# Redesigning a minibinder against a DUF4192 family protein

The target is a DUF4192 family protein from *Actinoplanes derwentensis*.

Target sequence: MRTARAPAATRDRQPHPAPRLHPLRLPAGRHTLRSLGLAGPRRSHVRRGGRPLPNRDAKAALLTPDTAATGEAIQQAIIEATARLQMLGDDLDEAGVSAIAEALRQHANGISPDEAELAWLLVLLTHPSVCNRASGRTEPNQQHLAFWIEITRRAPEPFVLAPATLLAFTAWRFGDGMIATLAAERALNIDPANETALAILYAVNAGISAAEIERSIDDQSTASRREDDHGK

Starting binder sequence: MSRRDRRRDRRRRRREMILFLMALIAYLLFHPELNPENIFKLAYDVIDEMKEEMVEEGDEDEELLEALREIKDFLDKKKEEYEKKKR

In silico complex, binder last:
Amino acid sequence: MRTARAPAATRDRQPHPAPRLHPLRLPAGRHTLRSLGLAGPRRSHVRRGGRPLPNRDAKAALLTPDTAATGEAIQQAIIEATARLQMLGDDLDEAGVSAIAEALRQHANGISPDEAELAWLLVLLTHPSVCNRASGRTEPNQQHLAFWIEITRRAPEPFVLAPATLLAFTAWRFGDGMIATLAAERALNIDPANETALAILYAVNAGISAAEIERSIDDQSTASRREDDHGK
Amino acid sequence: MSRRDRRRDRRRRRREMILFLMALIAYLLFHPELNPENIFKLAYDVIDEMKEEMVEEGDEDEELLEALREIKDFLDKKKEEYEKKKR
Repeated sequence: MRTARAPAATRDRQPHPAPRLHPLRLPAGRHTLRSLGLAGPRRSHVRRGGRPLPNRDAKAALLTPDTAATGEAIQQAIIEATARLQMLGDDLDEAGVSAIAEALRQHANGISPDEAELAWLLVLLTHPSVCNRASGRTEPNQQHLAFWIEITRRAPEPFVLAPATLLAFTAWRFGDGMIATLAAERALNIDPANETALAILYAVNAGISAAEIERSIDDQSTASRREDDHGK
Repeated sequence: MSRRDRRRDRRRRRREMILFLMALIAYLLFHPELNPENIFKLAYDVIDEMKEEMVEEGDEDEELLEALREIKDFLDKKKEEYEKKKR
């Protein structure tokens, strides 16, 4: 009598729910987290190594900073927006949501923000809670992608981190890995330790789709809802 | 199955889990309104599974364990912040 079950038995077991195992199918390189963090998207190595793909050069032009981003008009508007913010006194999140919603609405009608509106949005976006609200208001579609491209191109360097990161996230959700990469690299040029930009860049390089992540999160919600139905 | 094949598979799996965890962090930071409670739960579960896998395989990676600890500390702080706002 033989027992040849040990490896097969462990393989046949269902020790973990299927939704928890979905993350394990990510295509990744051979690097550990520390190698990815240490040898990940280093600006000089990635951008200087080898010839970039032709499509990448064409898309990089989409994020070329607008010459107005270094001009006096936007600098003055930012000074005024900063003073306005200091006088606000109340809920920053509500002001941020209002500014974002209005800017997106106008952009859908073909109207770009003027200098004062742009400056107000940029100053508000320096606050993480406003960035979270902006992300929640952003849909992964062509119109919103174009909006964040415009804001990123028009932002002066001290204010480009948030728009570039929002653009990277939106582009990744939209499925445009090249724009997501370019925007994440723009953000990492400002803040090399930015966790969101790094995560997006790694995910794009590994071929991880935002849709798969969102499905995994949603699958957890379905499982949690069934548990609530059974218990408290 | 060769020893090299098993080691390569473990490295790939661990890397994929880390990348998935980093993607969850991106959602937590930039889209927390997408079920933040589910994101926290999923992220903690991934960390626990990685630690359990290292024990089961008898192949603990000290650098990876330290990275997971740093990520867990970050998640703990964010969860505390989220629970304060939720009240």

All structures and binding outcomes here are computed predictions, unconfirmed by measurement.

## L24F/A26D

Binder L24 rests on target I217, while binder A26 grazes target F169, T196 and A199. What happens when the first grows and the second gains a charge?

The design is far inferior to the start by the score, with no reliable placement on the target. Burying aspartate near hydrophobic groups may be costly, or phenylalanine may crowd the interface.

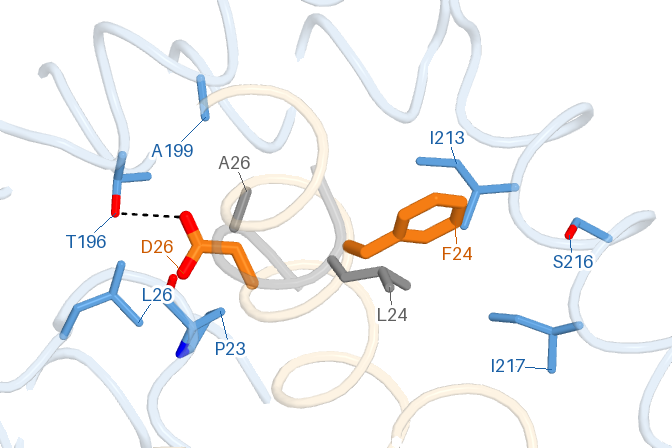
L24F/A26D near target T196, A199 and I217, with old side chains gray, new ones orange and target residues blue. Here and below, any dashes link polar atoms that lie close in one sampled model; the description keeps to bonds found in a majority of the models.

## R15L/A23N

In the binder's first helix, R15 lies against target G29 and R30, and A23 against target I213. Do leucine and asparagine suit these places?

By the score, the pair is far inferior, and its binding arrangement is uncertain. A polar amide facing isoleucine is a plausible cause, though neither change is tested alone.

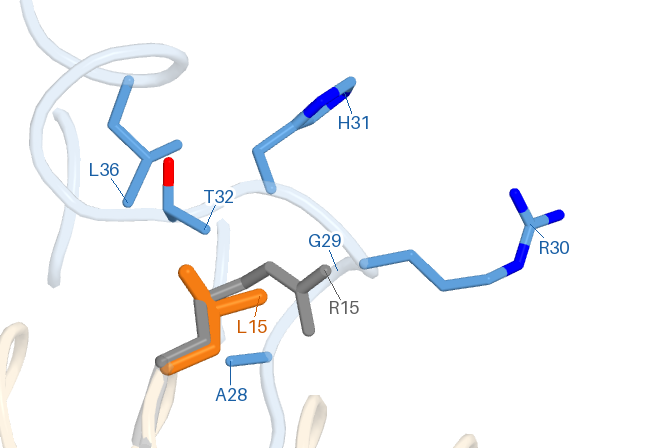
R15L overlaid on the earlier pose, near target G29 and R30.

## Y27W/D45R

Binder Y27 contacts target F169, W172, I213 and I217 and hydrogen-bonds to E214; binder D45 brushes target Q220. How do two larger residues fare?

They prove inferior by the score. Binder R45 gains a hydrogen bond to target Q220, while W27 keeps the tyrosine's neighbors but loses its hydrogen bond. That loss may outweigh the gains.

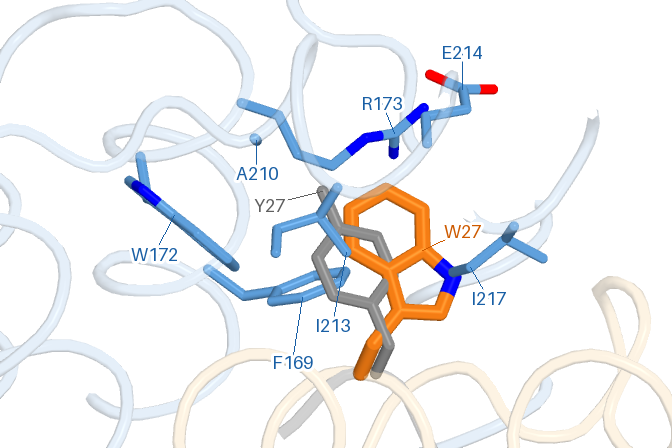
Y27W among target F169, W172, I213 and E214.

## M17I

Binder M17, in the first helix, has no lasting target contact. Does a branched side chain matter here?

The score is essentially unchanged, and methionine stays. Isoleucine finds no steady partner either, which probably explains the tolerance.

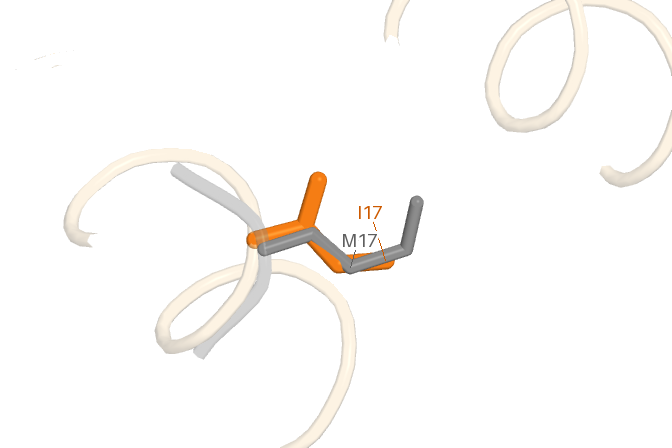
M17I with the old binder overlaid on the new pose and no target residue close enough to draw.

## F20L

Binder F20 sits against target I213 and S216. Can leucine stand in for the ring?

Leucine is inferior by the score. It only skims target I208 and I213, suggesting that the larger ring is needed to reach this surface.

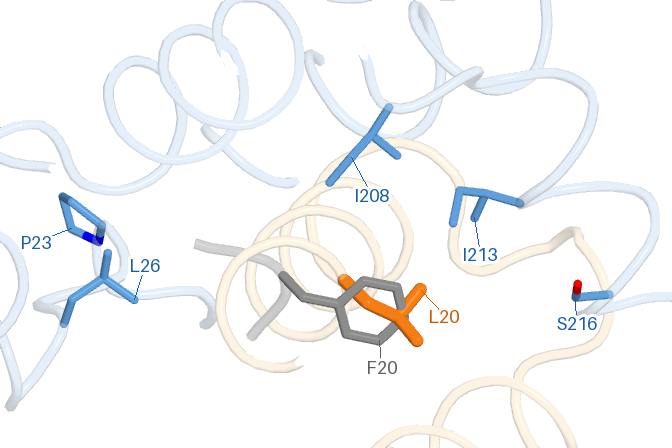
F20L beside target I208, I213 and S216.

## L42Y/D45Q

On the binder's second helix, L42 meets target S216 and D45 lightly touches target Q220. What do tyrosine and glutamine bring?

The result is far inferior by the score, and no dependable complex emerges. Tyrosine may be too bulky, but its effect cannot be separated from glutamine's.

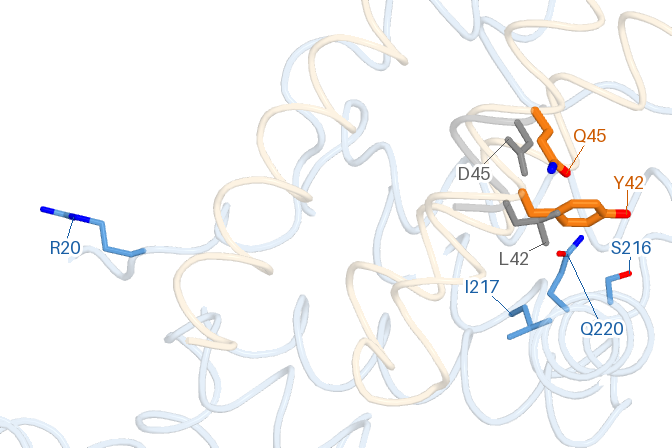
L42Y/D45Q near target S216, I217 and Q220.

## R15K

Lysine preserves the charge of binder R15, which touches target G29 and R30. Does the difference in shape count?

The two are about level by the score, so the start remains the working design. Lysine meets target L38 in a shifted pose, hinting that the original contacts are replaceable.

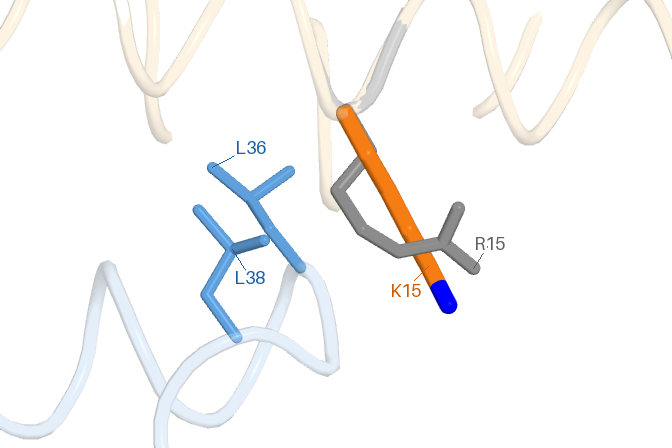
R15K near target L36 and L38, with the old binder overlaid on the new pose.

## R15V/M22R

Binder R15 adjoins target G29 and R30, and binder M22 rests on target A199. What if the positive charge moves two turns along the helix, leaving valine behind?

This pair is superior by the score and becomes the working design. Binder V15 has no steady partner, while R22 grazes target E195, L198 and A199. Attraction to the glutamate may help, although such light contacts do not settle the cause.

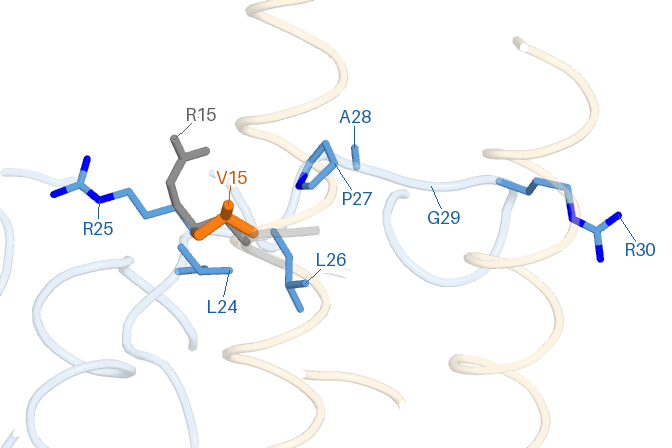
R15V beside the target stretch from L24 to R30.

## E16D/A23I

Binder E16 skims target I208, and binder A23 now nestles against target W172 and I213. What follows from shortening one and enlarging the other?

The design is inferior by the score. Binder D16 loses touch with the target, while I23 adds target A199 as the pose moves. Isoleucine may displace a closely fitted helix, though the shorter acid could also contribute.

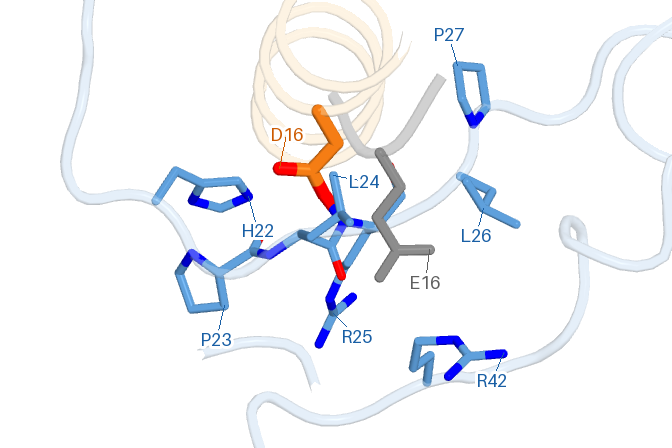
E16D near target H22 through P27 and R42.

## V15E/L29W

Binder V15 lacks a steady contact, and binder L29 only brushes target N132 and T196. Is there room for an acid and a large ring?

The score marks this design as far inferior. Binder W29 lies against target P128 and N132, and binder E15 remains unpartnered. The added packing does not explain the drop.

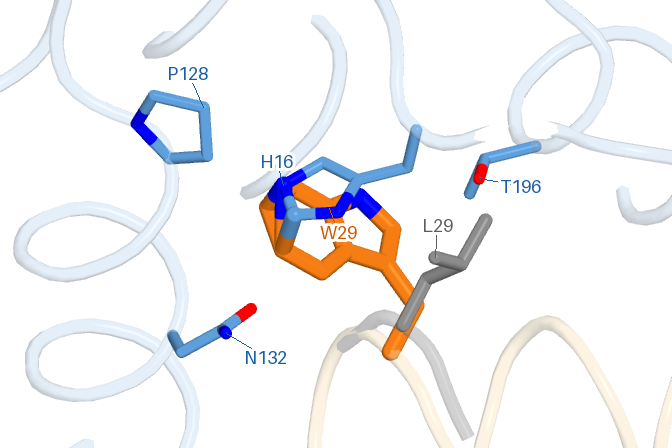
L29W near target P128, N132 and T196.

## K41A/F74M

Binder K41, in the second helix, grazes target Q220 and S224; binder F74, in the third, has no steady target contact. Can both be trimmed?

Trimming them gives a far inferior design by the score, with no trustworthy pose. Their sparse contacts offer little explanation, but either might support the binder's own fold.

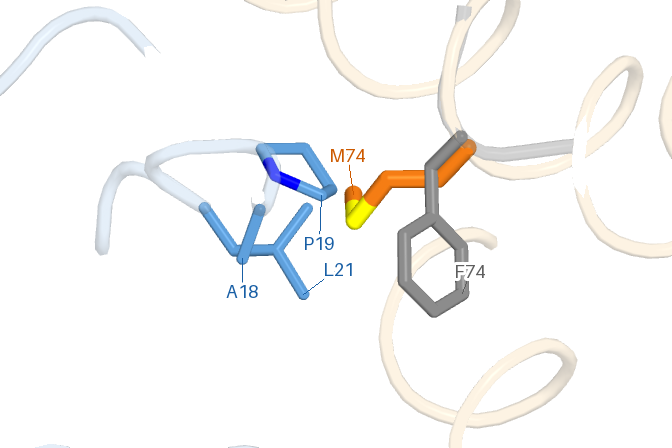
F74M overlaid on the earlier pose, near target A18, P19 and L21.

## F30T/F74D

Binder F30 fits among target T165, L166, F169 and T196, with a backbone hydrogen bond to S135. What happens if it turns polar along with the unpartnered binder F74?

This design is far inferior by the score and cannot be placed reliably. Threonine probably underfills the largely hydrophobic pocket, and aspartate may destabilize the third helix.

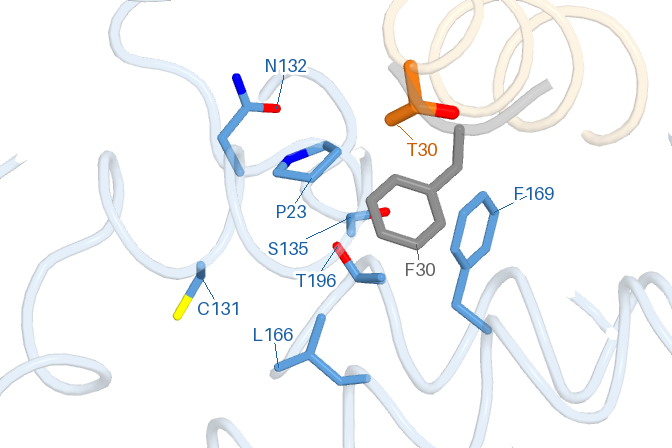
F30T among target S135, L166, F169 and T196.

## R14Q/E33L

Binder R14 makes no lasting target contact, and E33, in a binder loop, just reaches target G136. Does removing both charges make a difference?

By the score it is roughly a tie, and neither change is kept. Binder H31 gains hydrogen bonds to target S135, but both changed residues remain peripheral, which may be why little follows.

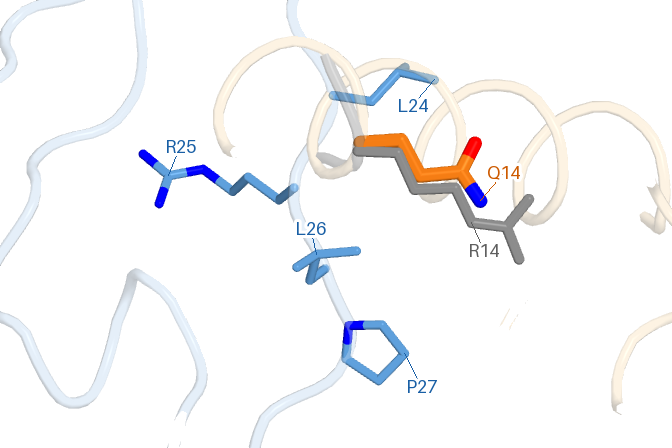
R14Q near target L24, R25, L26 and P27.

## R22F

Binder R22 lightly contacts target E195, L198 and A199. How does an aromatic ring compare?

Phenylalanine is far inferior by the score. It meets target L33 instead, in an altered pose. This single change suggests that a flexible, positive side chain suits the surroundings of target E195.

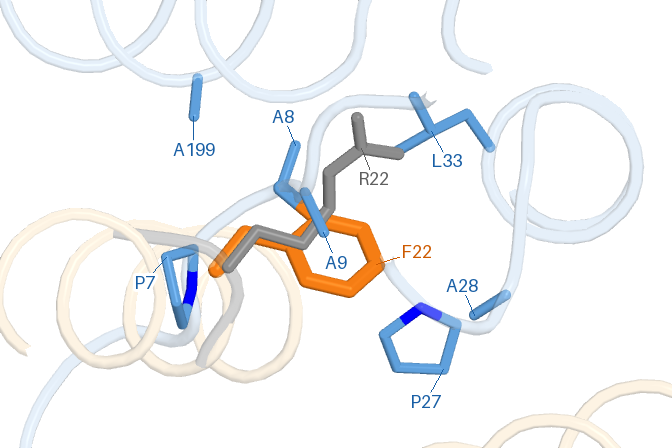
R22F near target L33 and A199, with the old binder overlaid on the new pose.

## N35D/D45K

Binder loop residue N35 brushes target I217 and S221, as binder D45 does target Q220. What comes of adding an acid at one site and reversing the charge at the other?

The design is superior by the score, and both changes carry forward. Their own contacts stay light, but binder I18 now meets target L24, and binder N38 trades a hydrogen bond to the target I217 backbone for one to S224. The benefit may come from this reseating, with neither change isolated.

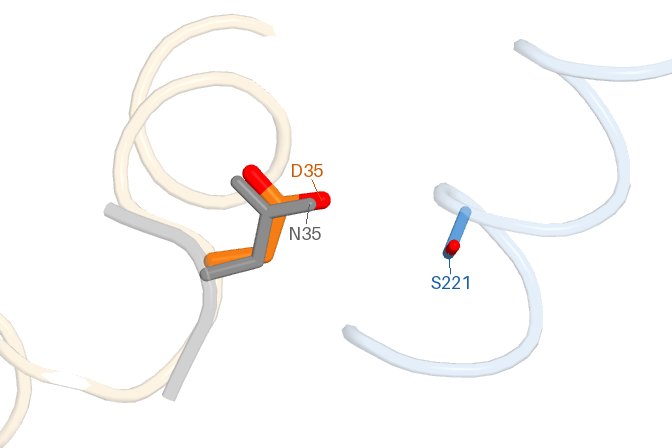
N35D beside target S221.

## F30M

Binder F30 occupies the pocket lined by target S135, T165, L166, F169 and T196. Can flexible methionine take its place?

Methionine comes out superior by the score and joins the working design. It keeps the backbone hydrogen bond and the packing, except against target S135, and may mold to the pocket more easily. Elsewhere, binder F74 and K77 gain contacts with target R20 and P19, while binder E63 and L64 leave target L24.

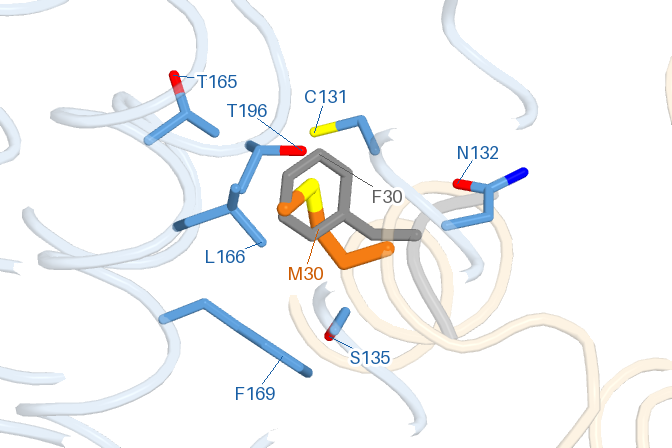
F30M among target S135, T165, L166, F169 and T196.

## M30F/L64I

Binder M30 holds that pocket, and binder L64 grazes target L26. How does the ring fare alongside isoleucine in the third helix?

The combination is inferior by the score. Binder F30 adds packing against target C131 and S135, but I64 has no steady partner, and contacts with target P19 and R20 are lost. This fits a preference for methionine, though isoleucine may share responsibility.

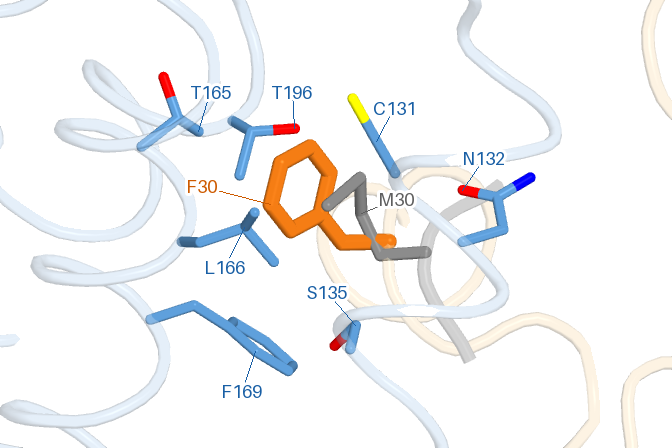
M30F among target C131, S135, L166 and F169.

## R15V/M22R/F30M/N35D/D45K

The best design carries these five changes and is far superior to the start by the score, with a confidently predicted interface.

Final binder sequence: MSRRDRRRDRRRRRVEMILFLRALIAYLLMHPELDPENIFKLAYKVIDEMKEEMVEEGDEDEELLEALREIKDFLDKKKEEYEKKKR

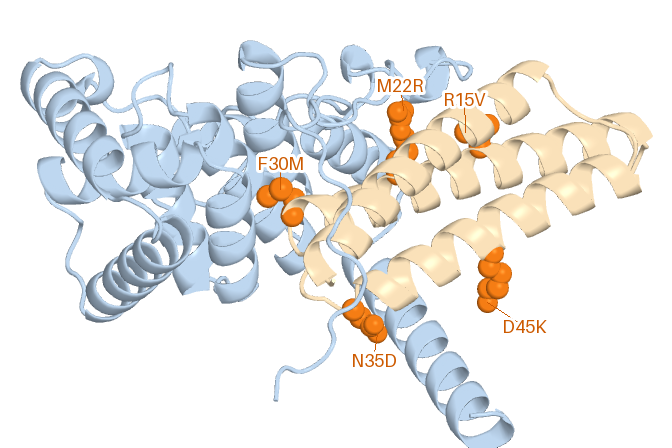
The final complex, with the target pale blue, the binder pale orange and side chains that differ from the start as orange spheres.

The predictions favor a hydrophobic binder face of F20, A23, L24, Y27, I39 and L42 against target F169, W172, I213, S216 and I217. Binder position 20 prefers phenylalanine to leucine, and position 30 prefers methionine to phenylalanine in the pocket around target L166. Paired changes suggest, less firmly, keeping position 23 small and retaining tyrosine at 27 for its hydrogen bond to target E214.

Around this core, the predictions favor polar partners. In the final model, binder R22 forms a salt bridge with target E195, while binder D35, N38, K41 and K45 hydrogen-bond along target Q220, S221 and S224. Binder F74 rests on target P19, R20 and L21.

Predicted binding suffers with phenylalanine at binder position 22. On the weaker evidence of paired changes, the models also favor avoiding polar side chains at 23, 26 and 30, bulky rings at 24, 29 and 42, and the replacement of F74.